A minibinder against an antitoxin SocA-like Panacea domain-containing protein

The target was an antitoxin SocA-like Panacea domain-containing protein from unclassified Candidatus Bathyarchaeota, possibly a single domain of it, with this sequence: MAENLDLALLLAVFSAERGIRIEGRTRIQKLVCLLQYADGIPFSFSFKPYYYGPFSDDLSDSINSLVGMRLIRETVTPTLYRSYRYDYELTEEGRRLLGRMEAQNEELTGRISRRVREYDDYNTSVLVRMAKEISGIPSIRG

The starting design was a minibinder of 83 residues: MSRRERRQERLLDAILSLLAAASKSRGSSPAIRPARDLLFDFFFDFSSGGNGVMSEEEEARMERAYRDLKPLLREDRRRRRRR

Predicted starting complex, target first:
Amino acid sequence: MAENLDLALLLAVFSAERGIRIEGRTRIQKLVCLLQYADGIPFSFSFKPYYYGPFSDDLSDSINSLVGMRLIRETVTPTLYRSYRYDYELTEEGRRLLGRMEAQNEELTGRISRRVREYDDYNTSVLVRMAKEISGIPSIRG
Amino acid sequence: MSRRERRQERLLDAILSLLAAASKSRGSSPAIRPARDLLFDFFFDFSSGGNGVMSEEEEARMERAYRDLKPLLREDRRRRRRR
Repeated sequence: MAENLDLALLLAVFSAERGIRIEGRTRIQKLVCLLQYADGIPFSFSFKPYYYGPFSDDLSDSINSLVGMRLIRETVTPTLYRSYRYDYELTEEGRRLLGRMEAQNEELTGRISRRVREYDDYNTSVLVRMAKEISGIPSIRG
Repeated sequence: MSRRERRQERLLDAILSLLAAASKSRGSSPAIRPARDLLFDFFFDFSSGGNGVMSEEEEARMERAYRDLKPLLREDRRRRRRR
């Protein structure tokens, strides 16, 4: 049951009006880790040590589910010299469904949205450090 | 966890899997949105203080959503084979 809640809560992560342009999957992982461990958002993801700090396979699966349900859109854009940028944004259906959720609980969805906006001010390396400190889950050392 | 709770969990998992598969096809069915709305409404009600157990009425609605979604996977496979 708690796993099913994760999808609904995760949709709210993408609630910023401009759409969160999340550069790389690492950033999403750290955002959700902080929401779960620091901000009391009732996610149930299992985070484990990984090269770039705490990582959850369940979260990756949940993101893929939202993409597969066309509630969020993944866009992969080539950049300079074989680099790729991954962007995630709500679809029109994602926004409509989120609106239903907001009507049910504005406090919870508003709290998620506010915290995501605050985390937007930090670069990814800072988020990794914060996630490690708050969760107590280290990076894997190579 | 009770026998009823386990059955309900299996139903929710089945609907979620069907929604993910059916939503990947171009053929948007009128069954997809109501089922998705119902599923997420229940998930979010749980986050808002619900106990995570469906009432008999909720379970009946979920079972109907499952039945309405199931043919879409068969139709989607037929379409892909015809391409």

The site was mostly helical. The target's Leu7, Ala8, Met69, Leu71, Leu97 and Met101 formed a nonpolar surface, bordered by its polar Asn4 and Gln104 and its charged Glu93, Arg96 and Arg100. The binder's first helix lay against target Met69, while its second set Phe40 and Phe44 on the nonpolar surface and met the border with charged side chains. All structures and binding outcomes here were computed predictions, and none was measured in an experiment.

The first variant made two swaps in the binder's first helix, A20K+S23G. Ala20 had grazed target Gly68 and Met69, while Ser23 had rested on that methionine and made a backbone hydrogen bond to target Arg70. The variant ranked better and became the running best. Lys20 hydrogen-bonded to target Ser65 and lay against Met69, Gly23 kept the backbone bond, and binder Leu19 now met the methionine too. Lysine's long stem and polar tip may have suited this mixed surface, though neither swap was tested alone.

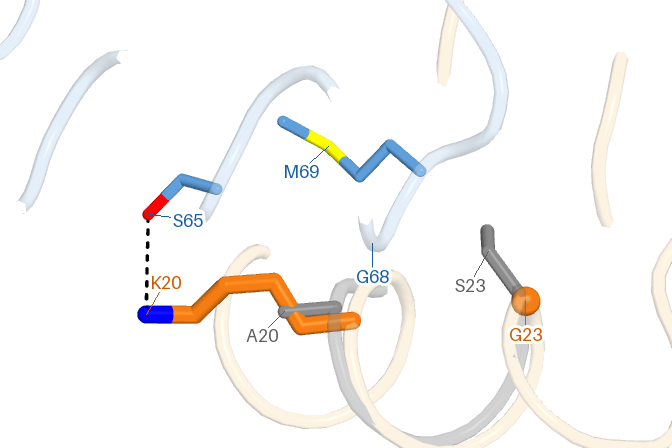
A20K and S23G are shown near target Ser65, Gly68 and Met69, with old side chains gray, new ones orange and target residues blue. These views use one predicted model apiece and draw its polar contacts as dashes; the text goes by what most predictions agree on, which may be fewer bonds.

L19F+G52S changed the leucine resting on target Met69 and a loop glycine that brushed target Met1. By the model, this variant was far less likely to bind, and it had no reliable placement on the target. The ring may have been too bulky, or the loop may have needed glycine's flexibility.

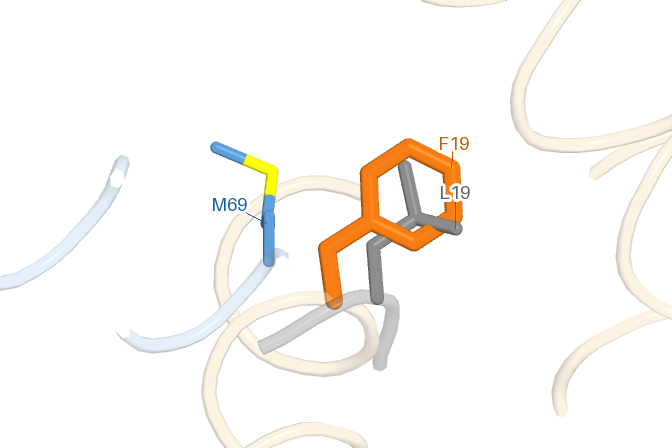
L19F is shown beside target Met69.

R36Y replaced a second-helix arginine that hydrogen-bonded to the backbone of target Met69, formed a salt bridge with target Glu93 and lay across target Leu71 and Leu97. The swap ranked far worse, leaving the binder's position uncertain. Tyrosine probably could not reproduce arginine's combination of a flexible nonpolar stem and a positive, hydrogen-bonding tip.

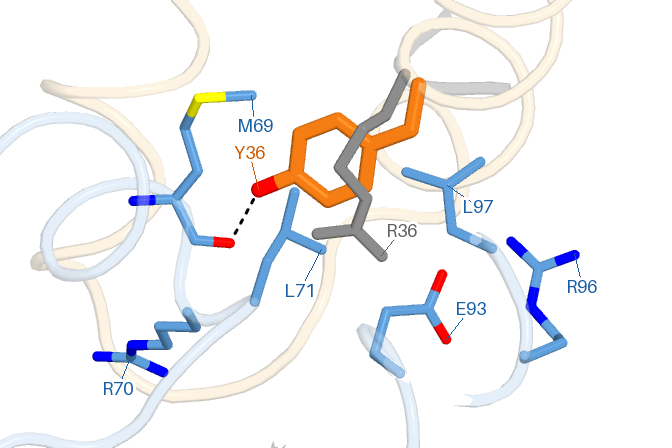
R36Y is shown among target Met69, Leu71, Glu93 and Leu97.

R33Q+D37E altered two binder residues facing the charged border. Arg33 had paired with target Glu93 while lying against the like-charged Arg96, and Asp37 had formed salt bridges with target Arg96 and Arg100. This variant ranked worse. Gln33 hardly reached target Glu93, and Glu37 kept only the bridge to target Arg100. Lost charge pairing may have outweighed a new hydrogen bond from binder Glu9 to the backbone of target Met1.

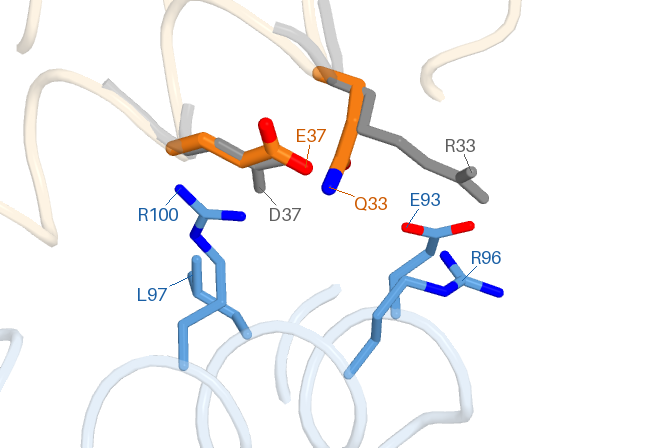
R33Q and D37E are shown with target Glu93, Arg96 and Arg100.

K24Q exchanged a lysine that only skimmed target Gly68 and Arg70. The ranking was about level, and the swap was not kept. Glutamine just brushed the same glycine, suggesting that this side chain contributed little.

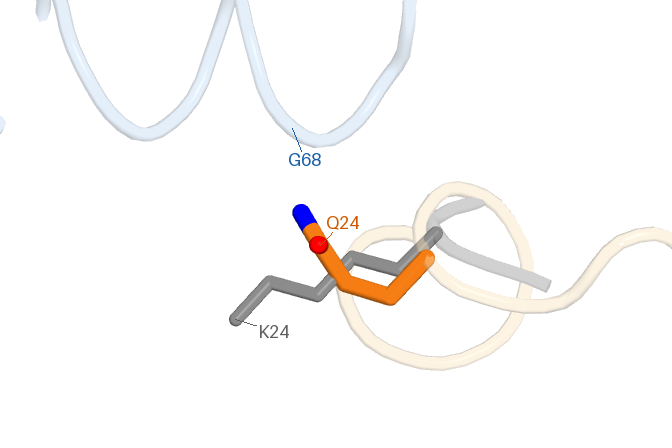
K24Q is shown beside target Gly68.

In L16R+K24R, that peripheral lysine changed along with Leu16, which sat against target Leu7 and Met69. The model found the variant far less likely to bind and gave it no dependable position. A charge forced into a nonpolar contact made L16R the likelier cause, although it was not isolated.

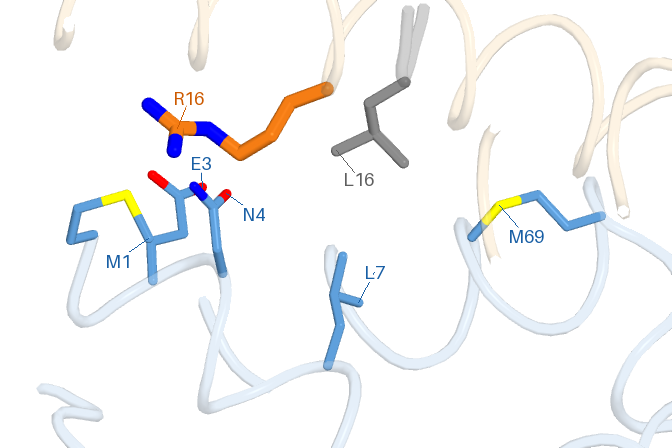
L16R is shown near target Glu3, Leu7 and Met69.

E9D+G52E changed two binder residues that each lightly touched target Met1. The pair ranked worse, and the geometry of the complex became uncertain. Such faint original contacts did not explain the loss.

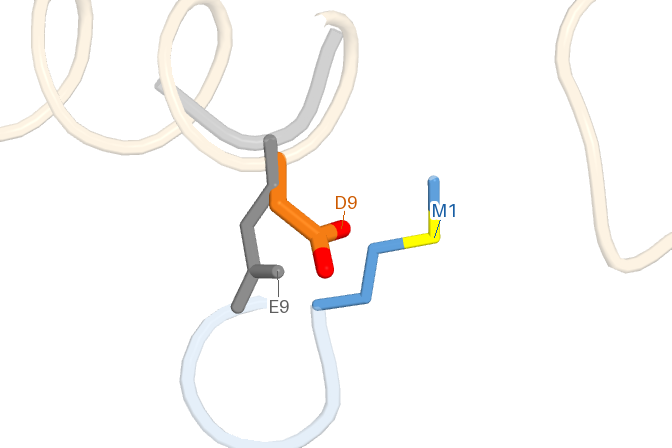
E9D is shown beside target Met1.

K20Y+G27E replaced the lysine lying on target Ser65 and Met69, plus a loop glycine with no lasting target contact. The variant was about as likely to bind, by the model, and was set aside. The binder adopted a different pose, with Tyr20 against target Glu3, Leu7, Leu66 and Met69 and hydrogen-bonded to target Ser62 and Ser65. Broader contact at this position thus came with no overall gain.

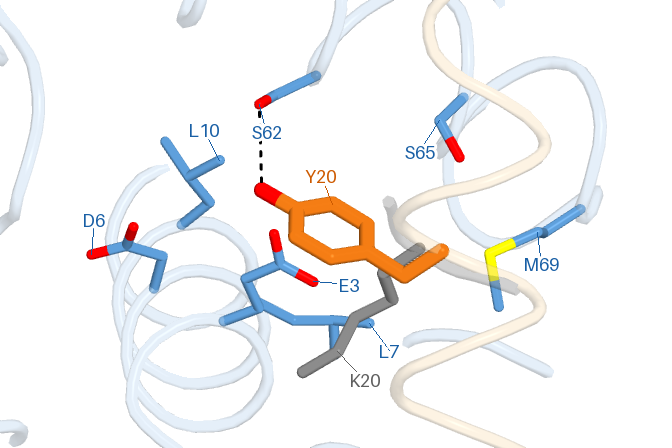
K20Y is shown among target Glu3, Leu7, Ser62, Ser65 and Met69.

R33K+D37Q returned to the binder arginine paired with target Glu93 and the aspartate paired with target Arg96 and Arg100. It ranked far worse, and no convincing arrangement emerged. Changes in reach and hydrogen-bond geometry may have upset the polar border, but the two effects could not be separated.

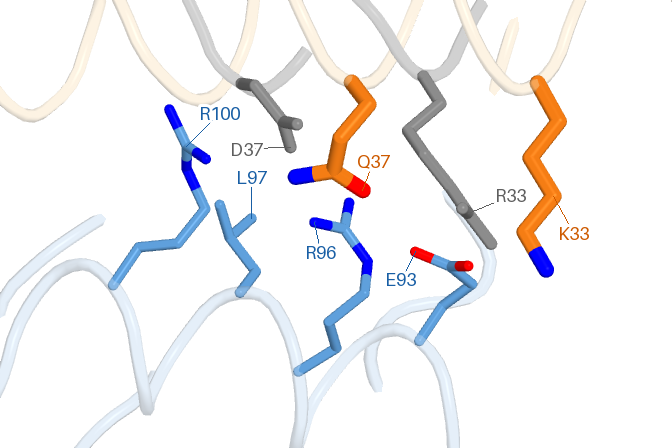
R33K and D37Q are shown with target Glu93, Arg96 and Arg100.

L19G+G27D removed the leucine side chain on target Met69 and put an acid at a loop position with no regular partner. Binding became far less likely, by the model, which could not settle on a pose. Glycine at position 19 would both give up nonpolar contact and loosen the helix, a plausible cause, though the loop swap may have contributed.

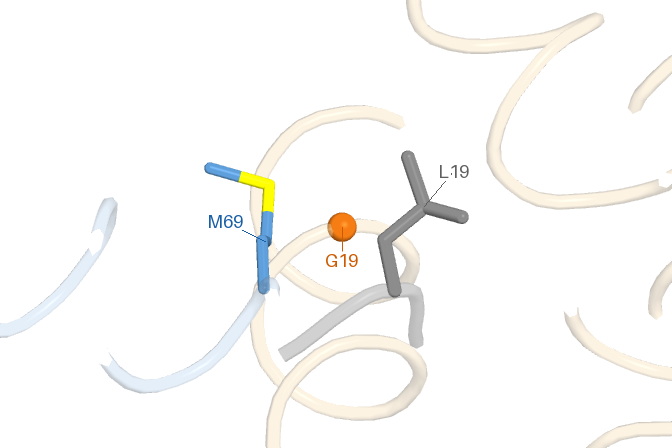
L19G is shown beside target Met69.

L19E+R36V changed the same leucine together with the arginine linking target Met69 and Glu93. This variant ranked far worse and could not be placed reliably. Either swap might have sufficed, since glutamate is a poor partner for methionine and valine has neither arginine's reach nor its charge.

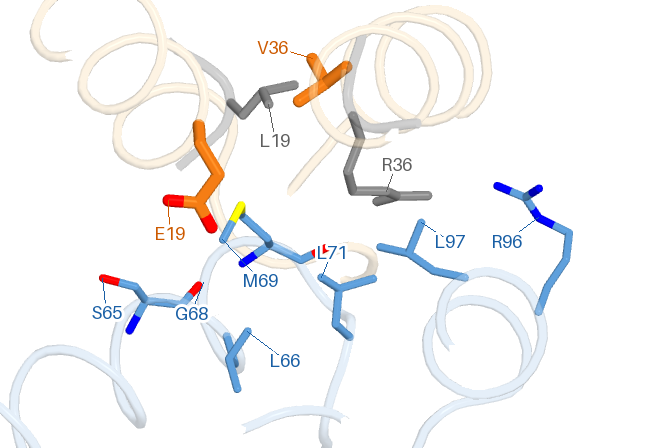
L19E and R36V are shown near target Met69, Leu71, Arg96 and Leu97.

K24F+R36H replaced the lysine skimming target Gly68 and Arg70 and, again, the arginine that reached target Met69 and Glu93. By the model it was far less likely to bind, with no well-defined complex. Histidine is short and mostly neutral. Together with the tyrosine and valine variants, it suggested that the running best at this stage depended on its Arg36.

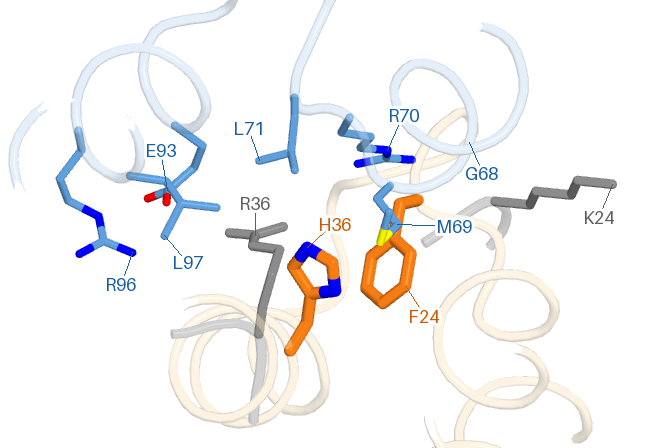
K24F and R36H are shown with target Gly68, Met69, Arg70 and Glu93.

D37S, made alone, exchanged the aspartate bridging target Arg96 and Arg100 for a small neutral residue. It ranked better and joined A20K+S23G in the running best. The pose shifted, and Ser37 hydrogen-bonded to target Glu93. Binder Arg33 left target Glu93 and Arg96, binder Leu16 and Phe40 gained contact with target Glu3 and Glu93 respectively, and binder Arg26 approached target Arg70. An acid at position 37 was therefore dispensable. Serine's small size may have allowed a fit that the longer glutamate and glutamine did not.

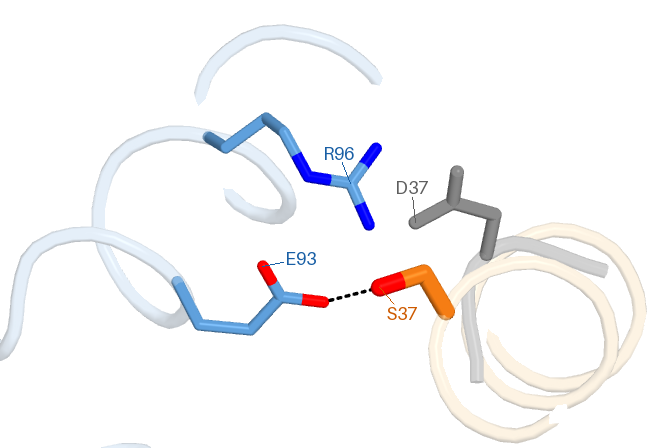
D37S is shown with target Glu93 and Arg96.

F40L+D41K was made on this new background, where Phe40 covered target Met69, Leu71, Glu93 and Leu97, and Asp41 paired with target Arg96 and Arg100. The variant ranked far worse and lacked a trustworthy pose. Repulsion between the new lysine and those arginines was a likely reason, although the smaller side chain at position 40 could have played a part.

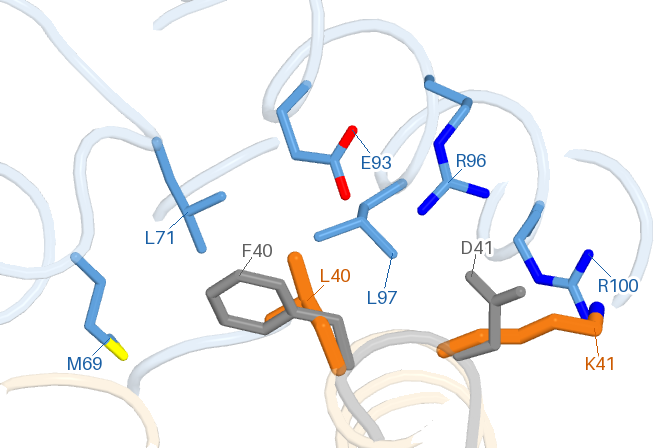
F40L and D41K are shown among target Met69, Leu71, Arg96, Leu97 and Arg100.

D45S replaced an aspartate that formed a salt bridge with target Arg100 and rested on target Gln104. The model made this variant far less likely to bind. Ser45 scarcely met the glutamine, and the binder shifted. Its Arg33 regained target Glu93, but its Leu16 and Lys20 lost their contacts with target Glu3 and Met69 respectively. The bridge from Asp45 probably helped hold the more favorable pose.

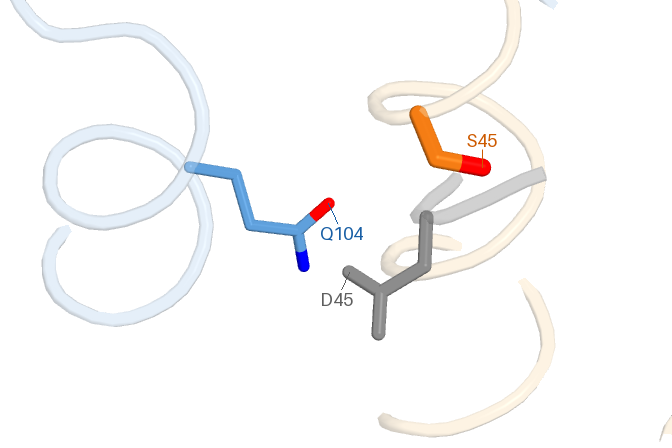
D45S is shown beside target Gln104.

S47T added a methyl group to a serine that sat against target Asn4 and hydrogen-bonded to it. The result ranked far worse. Thr47 touched target Asn4 and Leu5 without making that bond, and the hydrogen bonds from binder Lys20 to target Ser65 and from binder Ser37 to target Glu93 also disappeared. The branched side chain may have disturbed a close polar fit.

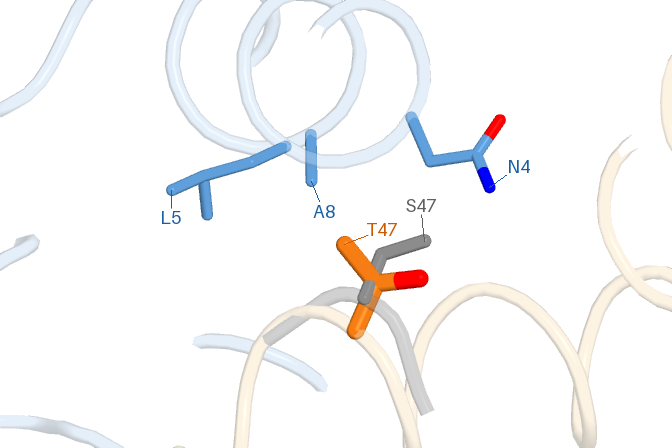
S47T is shown with target Asn4, Leu5 and Ala8.

G23K+S47G changed the glycine whose backbone bonded to target Arg70 and the serine bonded to target Asn4. This pair was far less likely to bind, by the model, and its placement was unresolved. Loss of the serine's hydrogen bond would agree with the threonine result, but crowding by Lys23 was also possible.

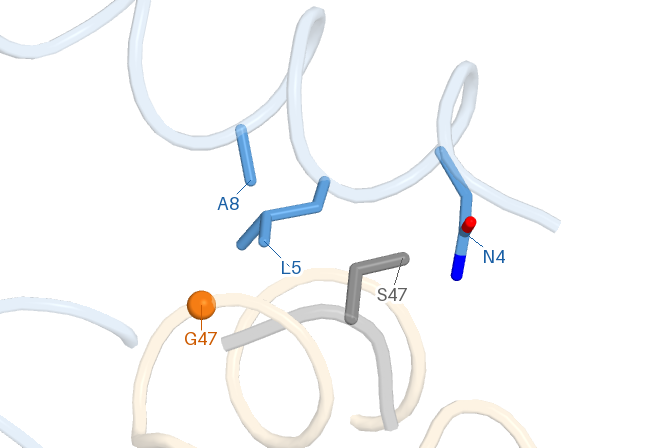
S47G is shown with target Asn4, Leu5 and Ala8.

F40Q put an amide in place of the ring lying on target Met69, Leu71, Glu93 and Leu97. The ranking hardly moved, and the running best kept phenylalanine. Gln40 hydrogen-bonded to target Glu93 and still touched Leu97, while binder Phe44 picked up target Met69. These contacts seemed to compensate for the ring. That tolerance also pointed toward D41K as the main problem in F40L+D41K, without proving it.

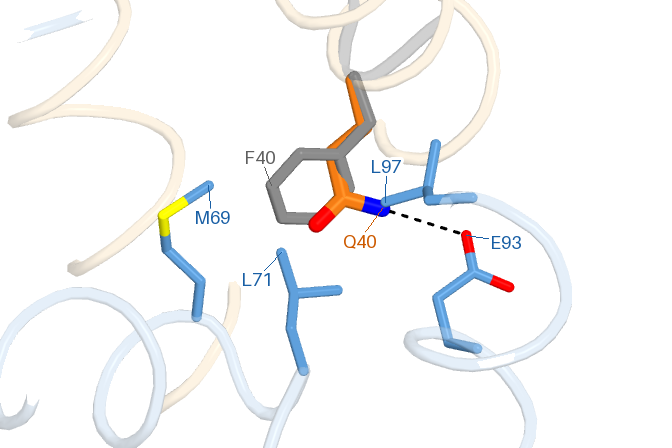
F40Q is shown among target Met69, Leu71, Glu93 and Leu97.

R26E+S48I reversed the charge of a loop arginine near target Arg70 and replaced a serine that touched target Met101 and hydrogen-bonded to target Gln104. It ranked far better and became the running best. Ile48 nestled against target Ala8, Met101, Gln104 and Thr109 and made a backbone hydrogen bond to target Asn105, while binder Phe44 gained target Met101. Glu26 had no persistent partner. Fuller nonpolar packing and relief of charge repulsion probably helped, though their shares remained unknown.

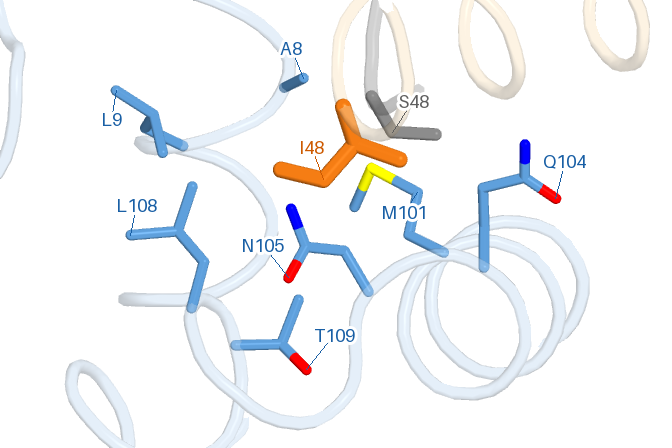
S48I is shown among target Ala8, Met101, Gln104, Asn105 and Thr109.

The best design overall carried A20K+S23G+R26E+D37S+S48I. It ranked far better than the start, and its interface was predicted with confidence. Its sequence was: MSRRERRQERLLDAILSLLKAAGKSEGSSPAIRPARSLLFDFFFDFSIGGNGVMSEEEEARMERAYRDLKPLLREDRRRRRRR

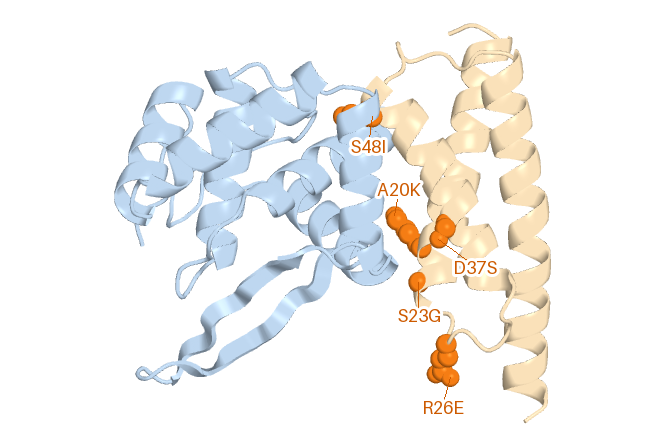
The whole final complex is shown with the target pale blue, the binder pale orange and the side chains that differ from the start as orange spheres.

The predictions favored a second helix that combined nonpolar packing with well-placed polar groups. Binder Phe44, which was never varied, and Ile48 covered the target surface around Leu7, Ala8, Leu97 and Met101, while position 40 accepted either phenylalanine or glutamine. Acids at binder positions 41 and 45 suited the target's Arg96 and Arg100 patch. Serine was preferred at position 37, facing target Glu93, and at position 47, facing target Asn4, where even threonine was costly.

On the binder's first helix, the favored design had leucine at 16 against target Leu7 and Met69, leucine retained at 19, and glycine at 23 with a backbone bond to target Arg70. Position 20 took lysine or tyrosine about equally well, the lysine ending in a salt bridge with target Glu3. The predictions argued against removing binder Asp45 or replacing Ser47. They also argued against replacing Arg36, although it was tested only in the earlier pose and was not among the final contacts. With less certainty, because the swaps came in pairs, they disfavored a charge at binder position 16 or 19 and positive side chains at 26 or 41, close to the target's own arginines.